Designing a minibinder against a putative integron gene cassette protein

The target was a putative integron gene cassette protein from bacteria, or possibly one domain of it.

Target sequence: MPKIVVTPVFPILESVISRFYGQGALSPTRKHDDIWLEIEQSYELPDLRKILLELQALQSLDDNDLLNLWSKNSAYDFQAPIDARNFFKFFTRWIHSAVHVA

The site was mostly helical. It included the target's aromatic W36, F87, F90 and W94, acidic D33, D34 and E40, and basic K31, K89 and R93, along with H32 and V101. The binder was a 72-residue miniprotein that faced this surface with helix 1, helix 3 and nearby loops.

Starting binder: SIKRIDIDPDGLEEVGSEFIEENNFSSADEAVEAFYRYLEEEYGITREELAPYPQFIKRLIYRLYEEKLARQ

Backbone model:
Amino acid sequence: MPKIVVTPVFPILESVISRFYGQGALSPTRKHDDIWLEIEQSYELPDLRKILLELQALQSLDDNDLLNLWSKNSAYDFQAPIDARNFFKFFTRWIHSAVHVA
Amino acid sequence: SIKRIDIDPDGLEEVGSEFIEENNFSSADEAVEAFYRYLEEEYGITREELAPYPQFIKRLIYRLYEEKLARQ
């Protein structure tokens, strides 16, 4: 008997994380929002909207799933789950602002 | 006494909005510096705790400052 498993997927967001936080992308002097500015400047508005939709859906993940999503795509490690949660709250707000700026 | 809030974007938005409404500044940059002092003095939130997100703080305060000027 087949089971249908609905697993949330984040293909665009994972690609963004890999590109900007992956191996060889990090600089020790850059703050998170320096990177977020680069992300904002690297994508057209339709793609930023897709990133925002995935960030909004990401908010429903528990801490373990959130950390797994991050760690499999990033060379940067958070010290605690709350740090990752806070990072994504700020990142989501940043992208939301970028999408909705007239 | 020190007010306590969690460091998150909604809390910063609410506190920033009240801060900008209650004070006058000659520039947006002055408001940003005053906001860092306000957070430390009133909420015990240090610049070090906010250090990962300096442009977020600047954009927030610039927007609130400019919105206030537009209402005057």

All structures and binding outcomes here were computed by a predictive model, and none was measured in an assay. Each step made its changes to the best design so far.

Step 1. With I7L, E48D and P54K, the binder was predicted to come out behind the starting design, and it had no reliable pose. Binder I7 had packed on target F90 and binder P54 on target K31 and D33, while E48 had no steady contact. A lysine at 54 may have brought like charge near K31 and loosened a loop that proline had stiffened, but the changes were not separated.

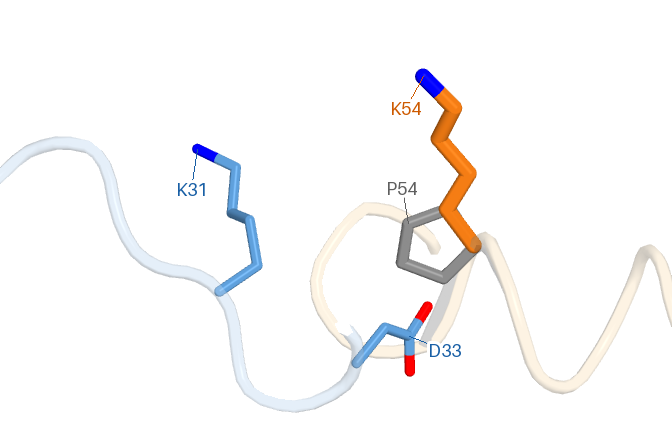
P54K beside target K31 and D33, with the old side chain gray, the new one orange and target residues blue. These views use one predicted model apiece and draw its polar contacts as dashes; the discussion ignores those that don't recur across predictions.

Step 2. The changes P9A, Y36W and Y62T gave stronger predicted binding, and all were kept. Alanine in helix 1 packed on target K89, F90 and R93 as proline had, and binder positions 36 and 62 made no steady contact. Elsewhere, binder L50 gained packing on target F90 and Y53 on target F87. Binder E13 traded its salt bridge with target R93 for packing, and F56 lost target W94. A small shift in fit may have helped, though no single change could be credited.

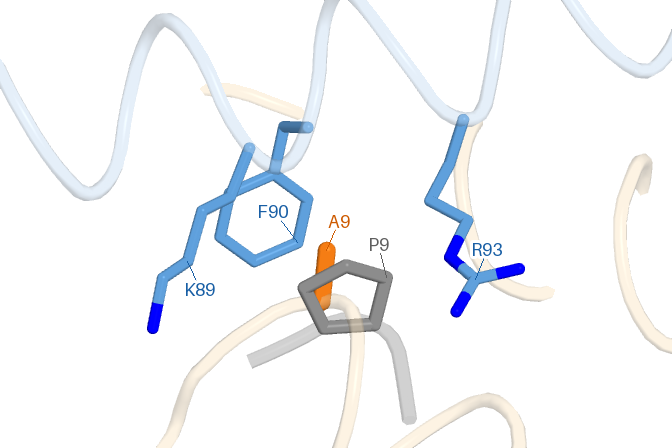
P9A with target K89, F90 and R93.

Step 3. For the binder carrying I7V and A9P, modelled association was favored over the best design so far, and both were carried forward. The restored proline covered the same target K89, F90 and R93. Position 7 went from grazing target N86 to grazing F90. Binder Y53 gained a hydrogen bond to the backbone of target F87, while D8 lost a salt bridge with target K89 and E13 its packing on R93. Since improved designs had held either residue at 9, both seemed to suit that spot.

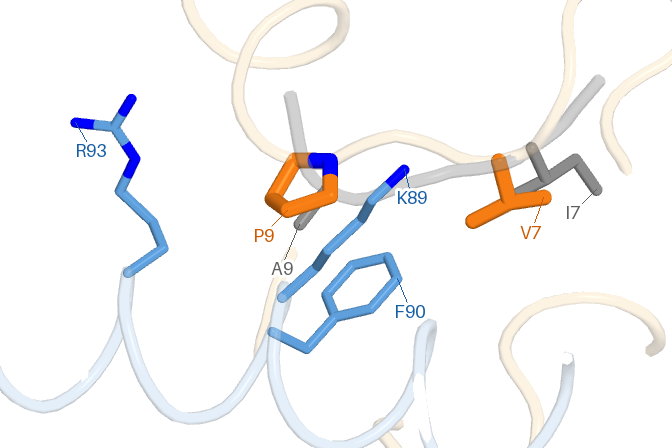
A9P and I7V with target K89, F90 and R93.

Step 4. R4N, V7A and T62S were expected to come out about level with the best design so far, and were not kept. Binder positions 4 and 62 had no steady contact before or after. Alanine at 7 gave up a faint touch on target F90, and binder P52 lost its backbone hydrogen bond with target H32, which suggested that neither contact mattered much.

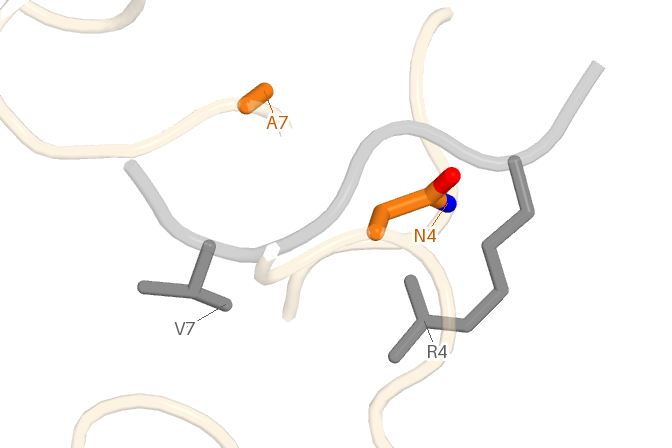
V7A and R4N, with the old binder laid onto the new pose and no target residue close enough to draw.

Step 5. A variant with L50V, A51G and Q55P was predicted to bind far more weakly, and could not be placed with confidence. Binder L50 had packed on target F90, and A51 had brushed target K31. Q55, at the start of helix 3, had hydrogen-bonded to target D33 through its backbone and to D33 and D34 through its side chain. Proline has neither a backbone NH nor a polar side chain, so it probably could not hold this acidic pair. The shorter valine and flexible glycine may have added to the loss.

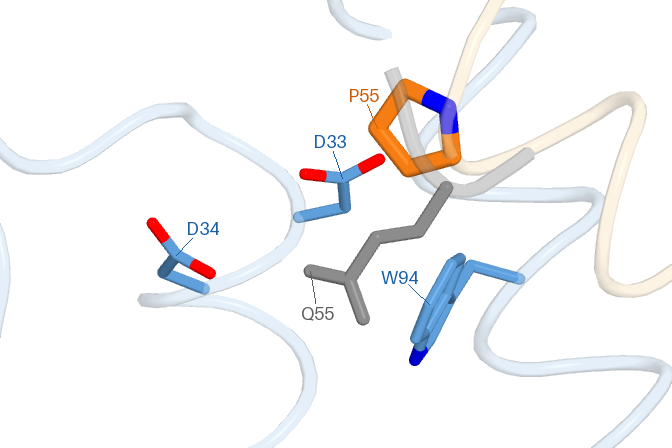
Q55P with target D33, D34 and W94, the variant laid onto the earlier design's pose.

Step 6. With E48Q, R63I and E67A, computed association was favored, and this became the best design so far. Binder R63 had only skimmed target S97, whereas isoleucine packed on target V101, a plausible gain from pairing nonpolar side chains. Positions 48 and 67 stayed without steady contacts. Binder E13 regained its salt bridge with target R93, and the backbone bond between binder P52 and target H32 disappeared. The isoleucine's own share was not isolated.

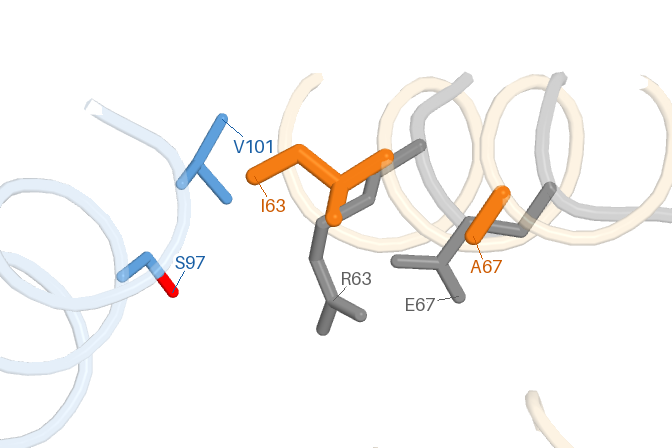
R63I and E67A with target S97 and V101.

Step 7. R4K, L50F and F56T were predicted to leave the binder far behind the best design so far. Binder F56 had packed on target F90 and R93. Threonine kept F90 and the backbone bond to target D33, and added a side-chain bond to D33, but no longer packed on R93. Binder D10 also lost its salt bridge with R93, while P52 regained target H32. F50 still packed on F90, and position 4 made no steady contact. The added hydrogen bonds apparently could not replace a broad aromatic ring.

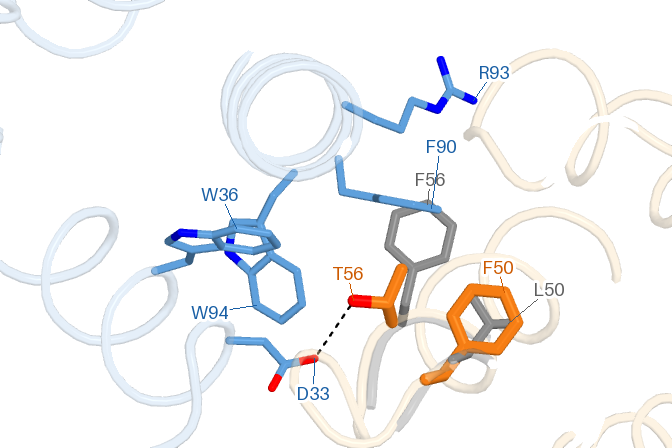
F56T and L50F with target D33, W36, F90, R93 and W94.

Step 8. F56V with R59Y gave much weaker predicted binding and no dependable pose. Binder R59 had formed a salt bridge with target E40, hydrogen-bonded to the backbone of target W94 and packed on that residue. Tyrosine could not supply the positive charge, and valine was probably too short to span target F90 and R93 as F56 had. Either loss could have been responsible.

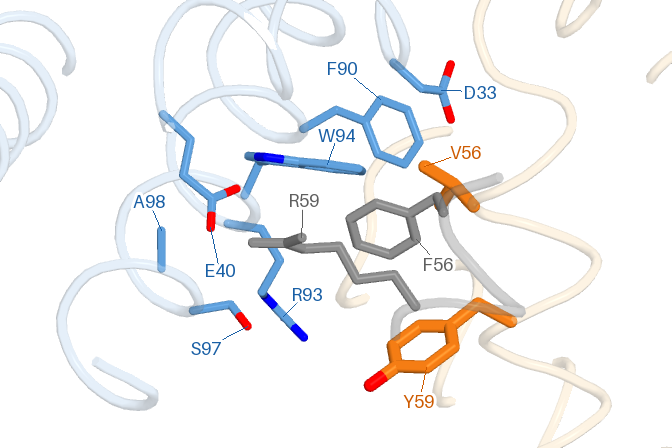
F56V and R59Y with target D33, E40, F90, R93, W94, S97 and A98.

Step 9. For the binder carrying D8N, F56R and R59S, modelled association was strongly disfavored, and its placement was uncertain. In the best design so far, binder D8 had paired with target K89 and R59 with target E40, and both changes removed the charge needed. Arginine at 56 would also have put a positive group beside target R93, where a nonpolar ring had been.

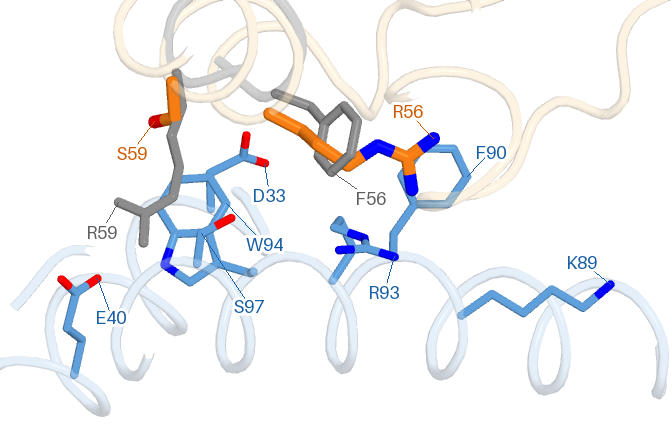
F56R and R59S with target D33, E40, K89, F90, R93, W94 and S97, the variant laid onto the earlier design's pose.

Step 10. V7F, E13K and P54N were expected to fall far behind, and no convincing complex emerged. Binder E13 had packed on target R93 and formed a salt bridge with it, so lysine probably turned attraction into repulsion. Asparagine replaced the rigid proline that had rested on target K31, and phenylalanine added bulk where V7 had just reached target F90.

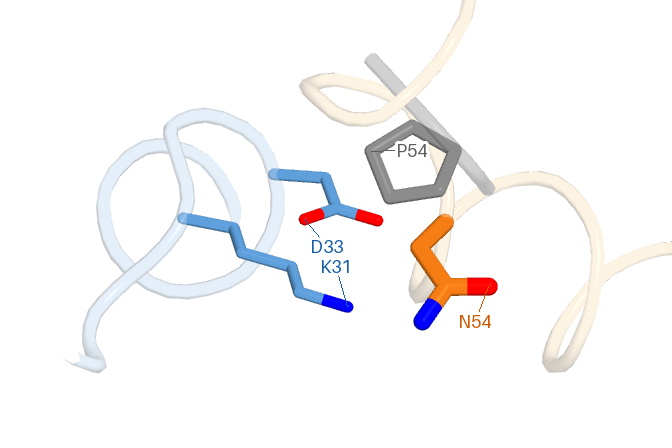
P54N with target K31 and D33.

Step 11. The combination of D8G, P9V and Q55E was predicted to bind far more weakly, with no settled pose. Glycine removed the binder's charged partner for target K89, and branched valine may have fitted target K89, F90 and R93 less well than proline or alanine. Q55 had lain against target D33, so glutamate likely set one acid against another.

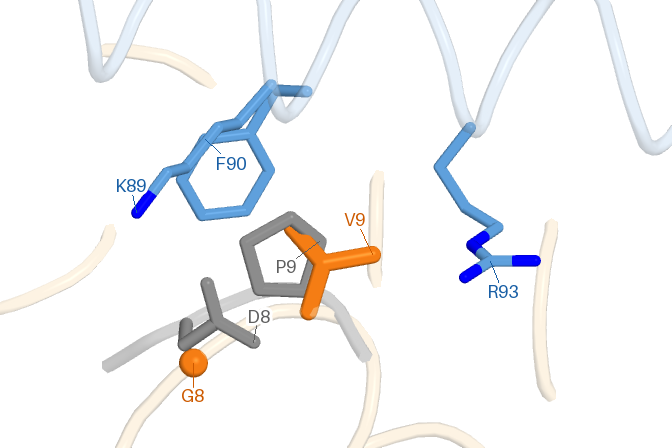
P9V and D8G with target K89, F90 and R93.

Step 12. With R4S and Y53D, computed association was heavily disfavored, and the binder could not be confidently docked. Binder R4 had no steady contact, and other replacements there had none either, which pointed to position 53. That tyrosine had packed among target H32, W36, F87 and F90 and hydrogen-bonded to the F87 backbone. A short, charged aspartate presumably left this aromatic pocket unfilled.

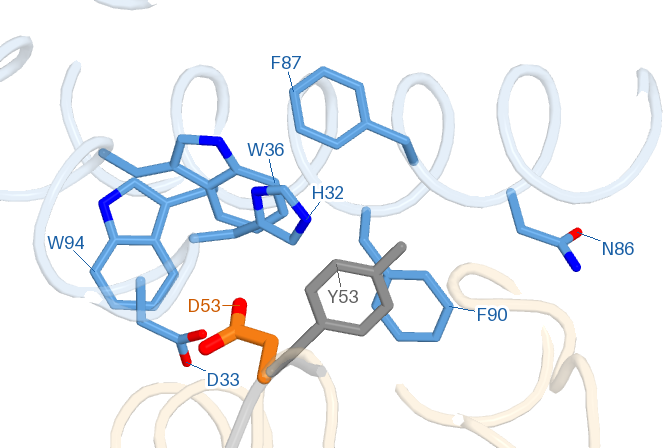
Y53D with target H32, D33, W36, N86, F87, F90 and W94, the variant laid onto the earlier design's pose.

Step 13. E49A, I57V and E66R were predicted to put the binder ahead of the best design so far, and were kept. None of these binder positions had a steady target contact before or after, so the contacts did not explain the gain.

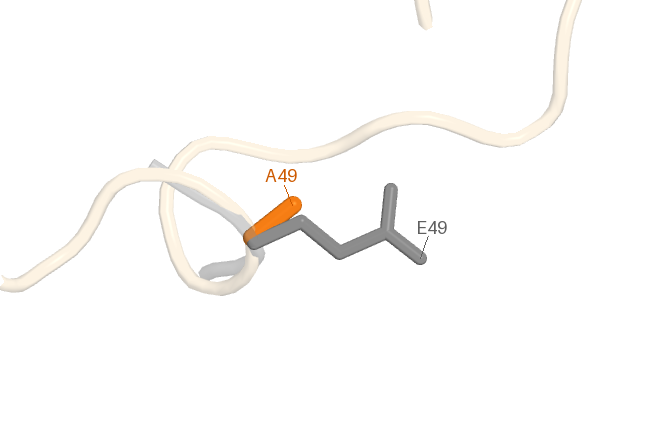
E49A, with no target residue close enough to draw.

Step 14. A variant with E13S, Q55E and F56N had far weaker predicted binding and no trustworthy pose. Serine removed binder E13's salt bridge with target R93. Glutamate again put negative charge where Q55 had hydrogen-bonded to target D33 and D34, and asparagine offered little nonpolar surface to target F90 and R93. Any of these could have contributed.

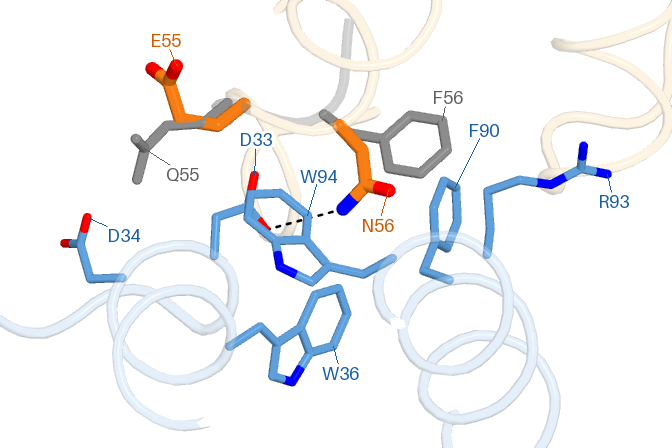
F56N and Q55E with target D33, D34, W36, F90, R93 and W94.

Step 15. For the binder carrying P9A, E13N and F56H, modelled association was much less favorable. Alanine preserved the packing on target K89, F90 and R93, as in step 2. Asparagine at 13 packed on R93 but formed no salt bridge. Histidine kept target F90 and the backbone bond to D33, yet lost R93. As in step 7, a weakened hold on that arginine was a likely cause.

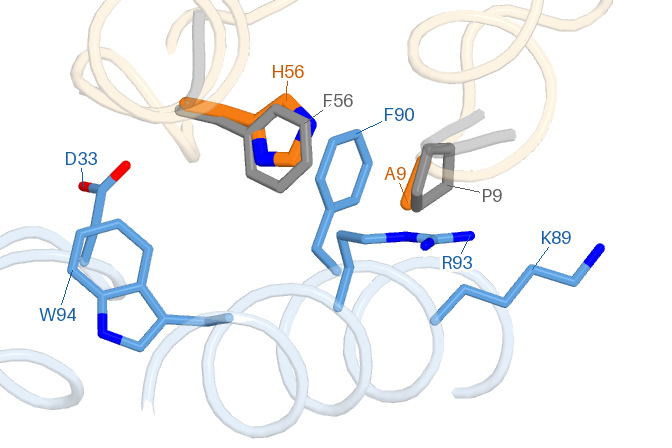
P9A and F56H with target D33, K89, F90, R93 and W94.

Step 16. E13D, P54I and F56I were expected to come out far behind, and the pose was unresolved. Aspartate kept the charge of binder E13 but may have been too short for target R93. Isoleucine at 54 replaced the proline on target K31. At 56 it was nonpolar but lacked the flat ring that had covered target F90 and R93, hinting that shape mattered too.

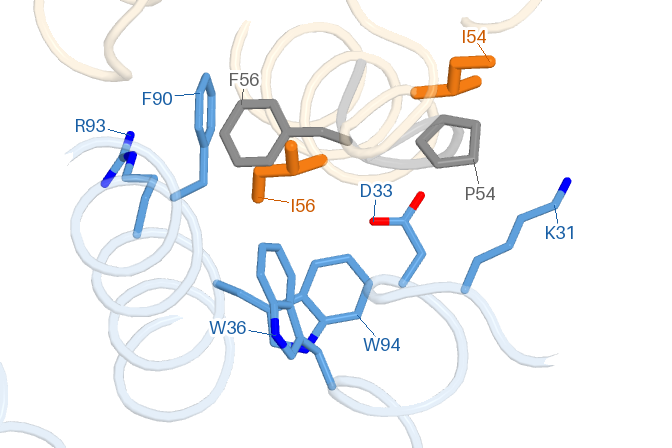
F56I and P54I with target K31, D33, W36, F90, R93 and W94.

The best design overall came from step 13. It carried I7V, Y36W, E48Q, E49A, I57V, Y62T, R63I, E66R and E67A, had a confidently modelled interface, and was predicted to bind far better than the start.

Final binder: SIKRIDVDPDGLEEVGSEFIEENNFSSADEAVEAFWRYLEEEYGITRQALAPYPQFVKRLITILYRAKLARQ

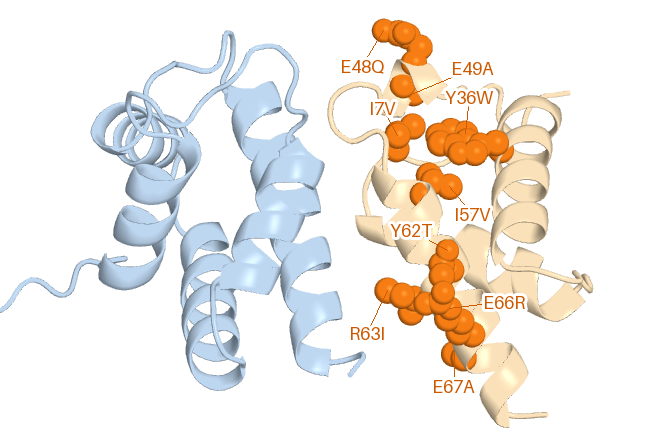
The final complex, with the target pale blue, the binder pale orange and side chains that differ from the start as orange spheres.

The predictions favored a nonpolar and aromatic center around target F90, made of binder P9, L12, L50, Y53 and F56. Tyrosine suited 53, filling the pocket of target H32, W36, F87 and F90. Phenylalanine suited 56, spanning target F90 and R93, and every variant that replaced it fared far worse, though always alongside other changes. Position 9 accepted proline or alanine.

Around that center, the predictions favored matched polar groups: acidic binder D10 and E13 for target R93, neutral Q55 with a free backbone NH for target D33 and D34, and R59 for target E40 and W94. At the edges they favored P54 on target K31 and a nonpolar I63 on target V101. Since changes came in groups, these preferences were inferences. The predictions argued against a smaller or polar residue at 53 or 56, proline or an acid at 55, positive charge facing target R93, and giving up P54 or R59.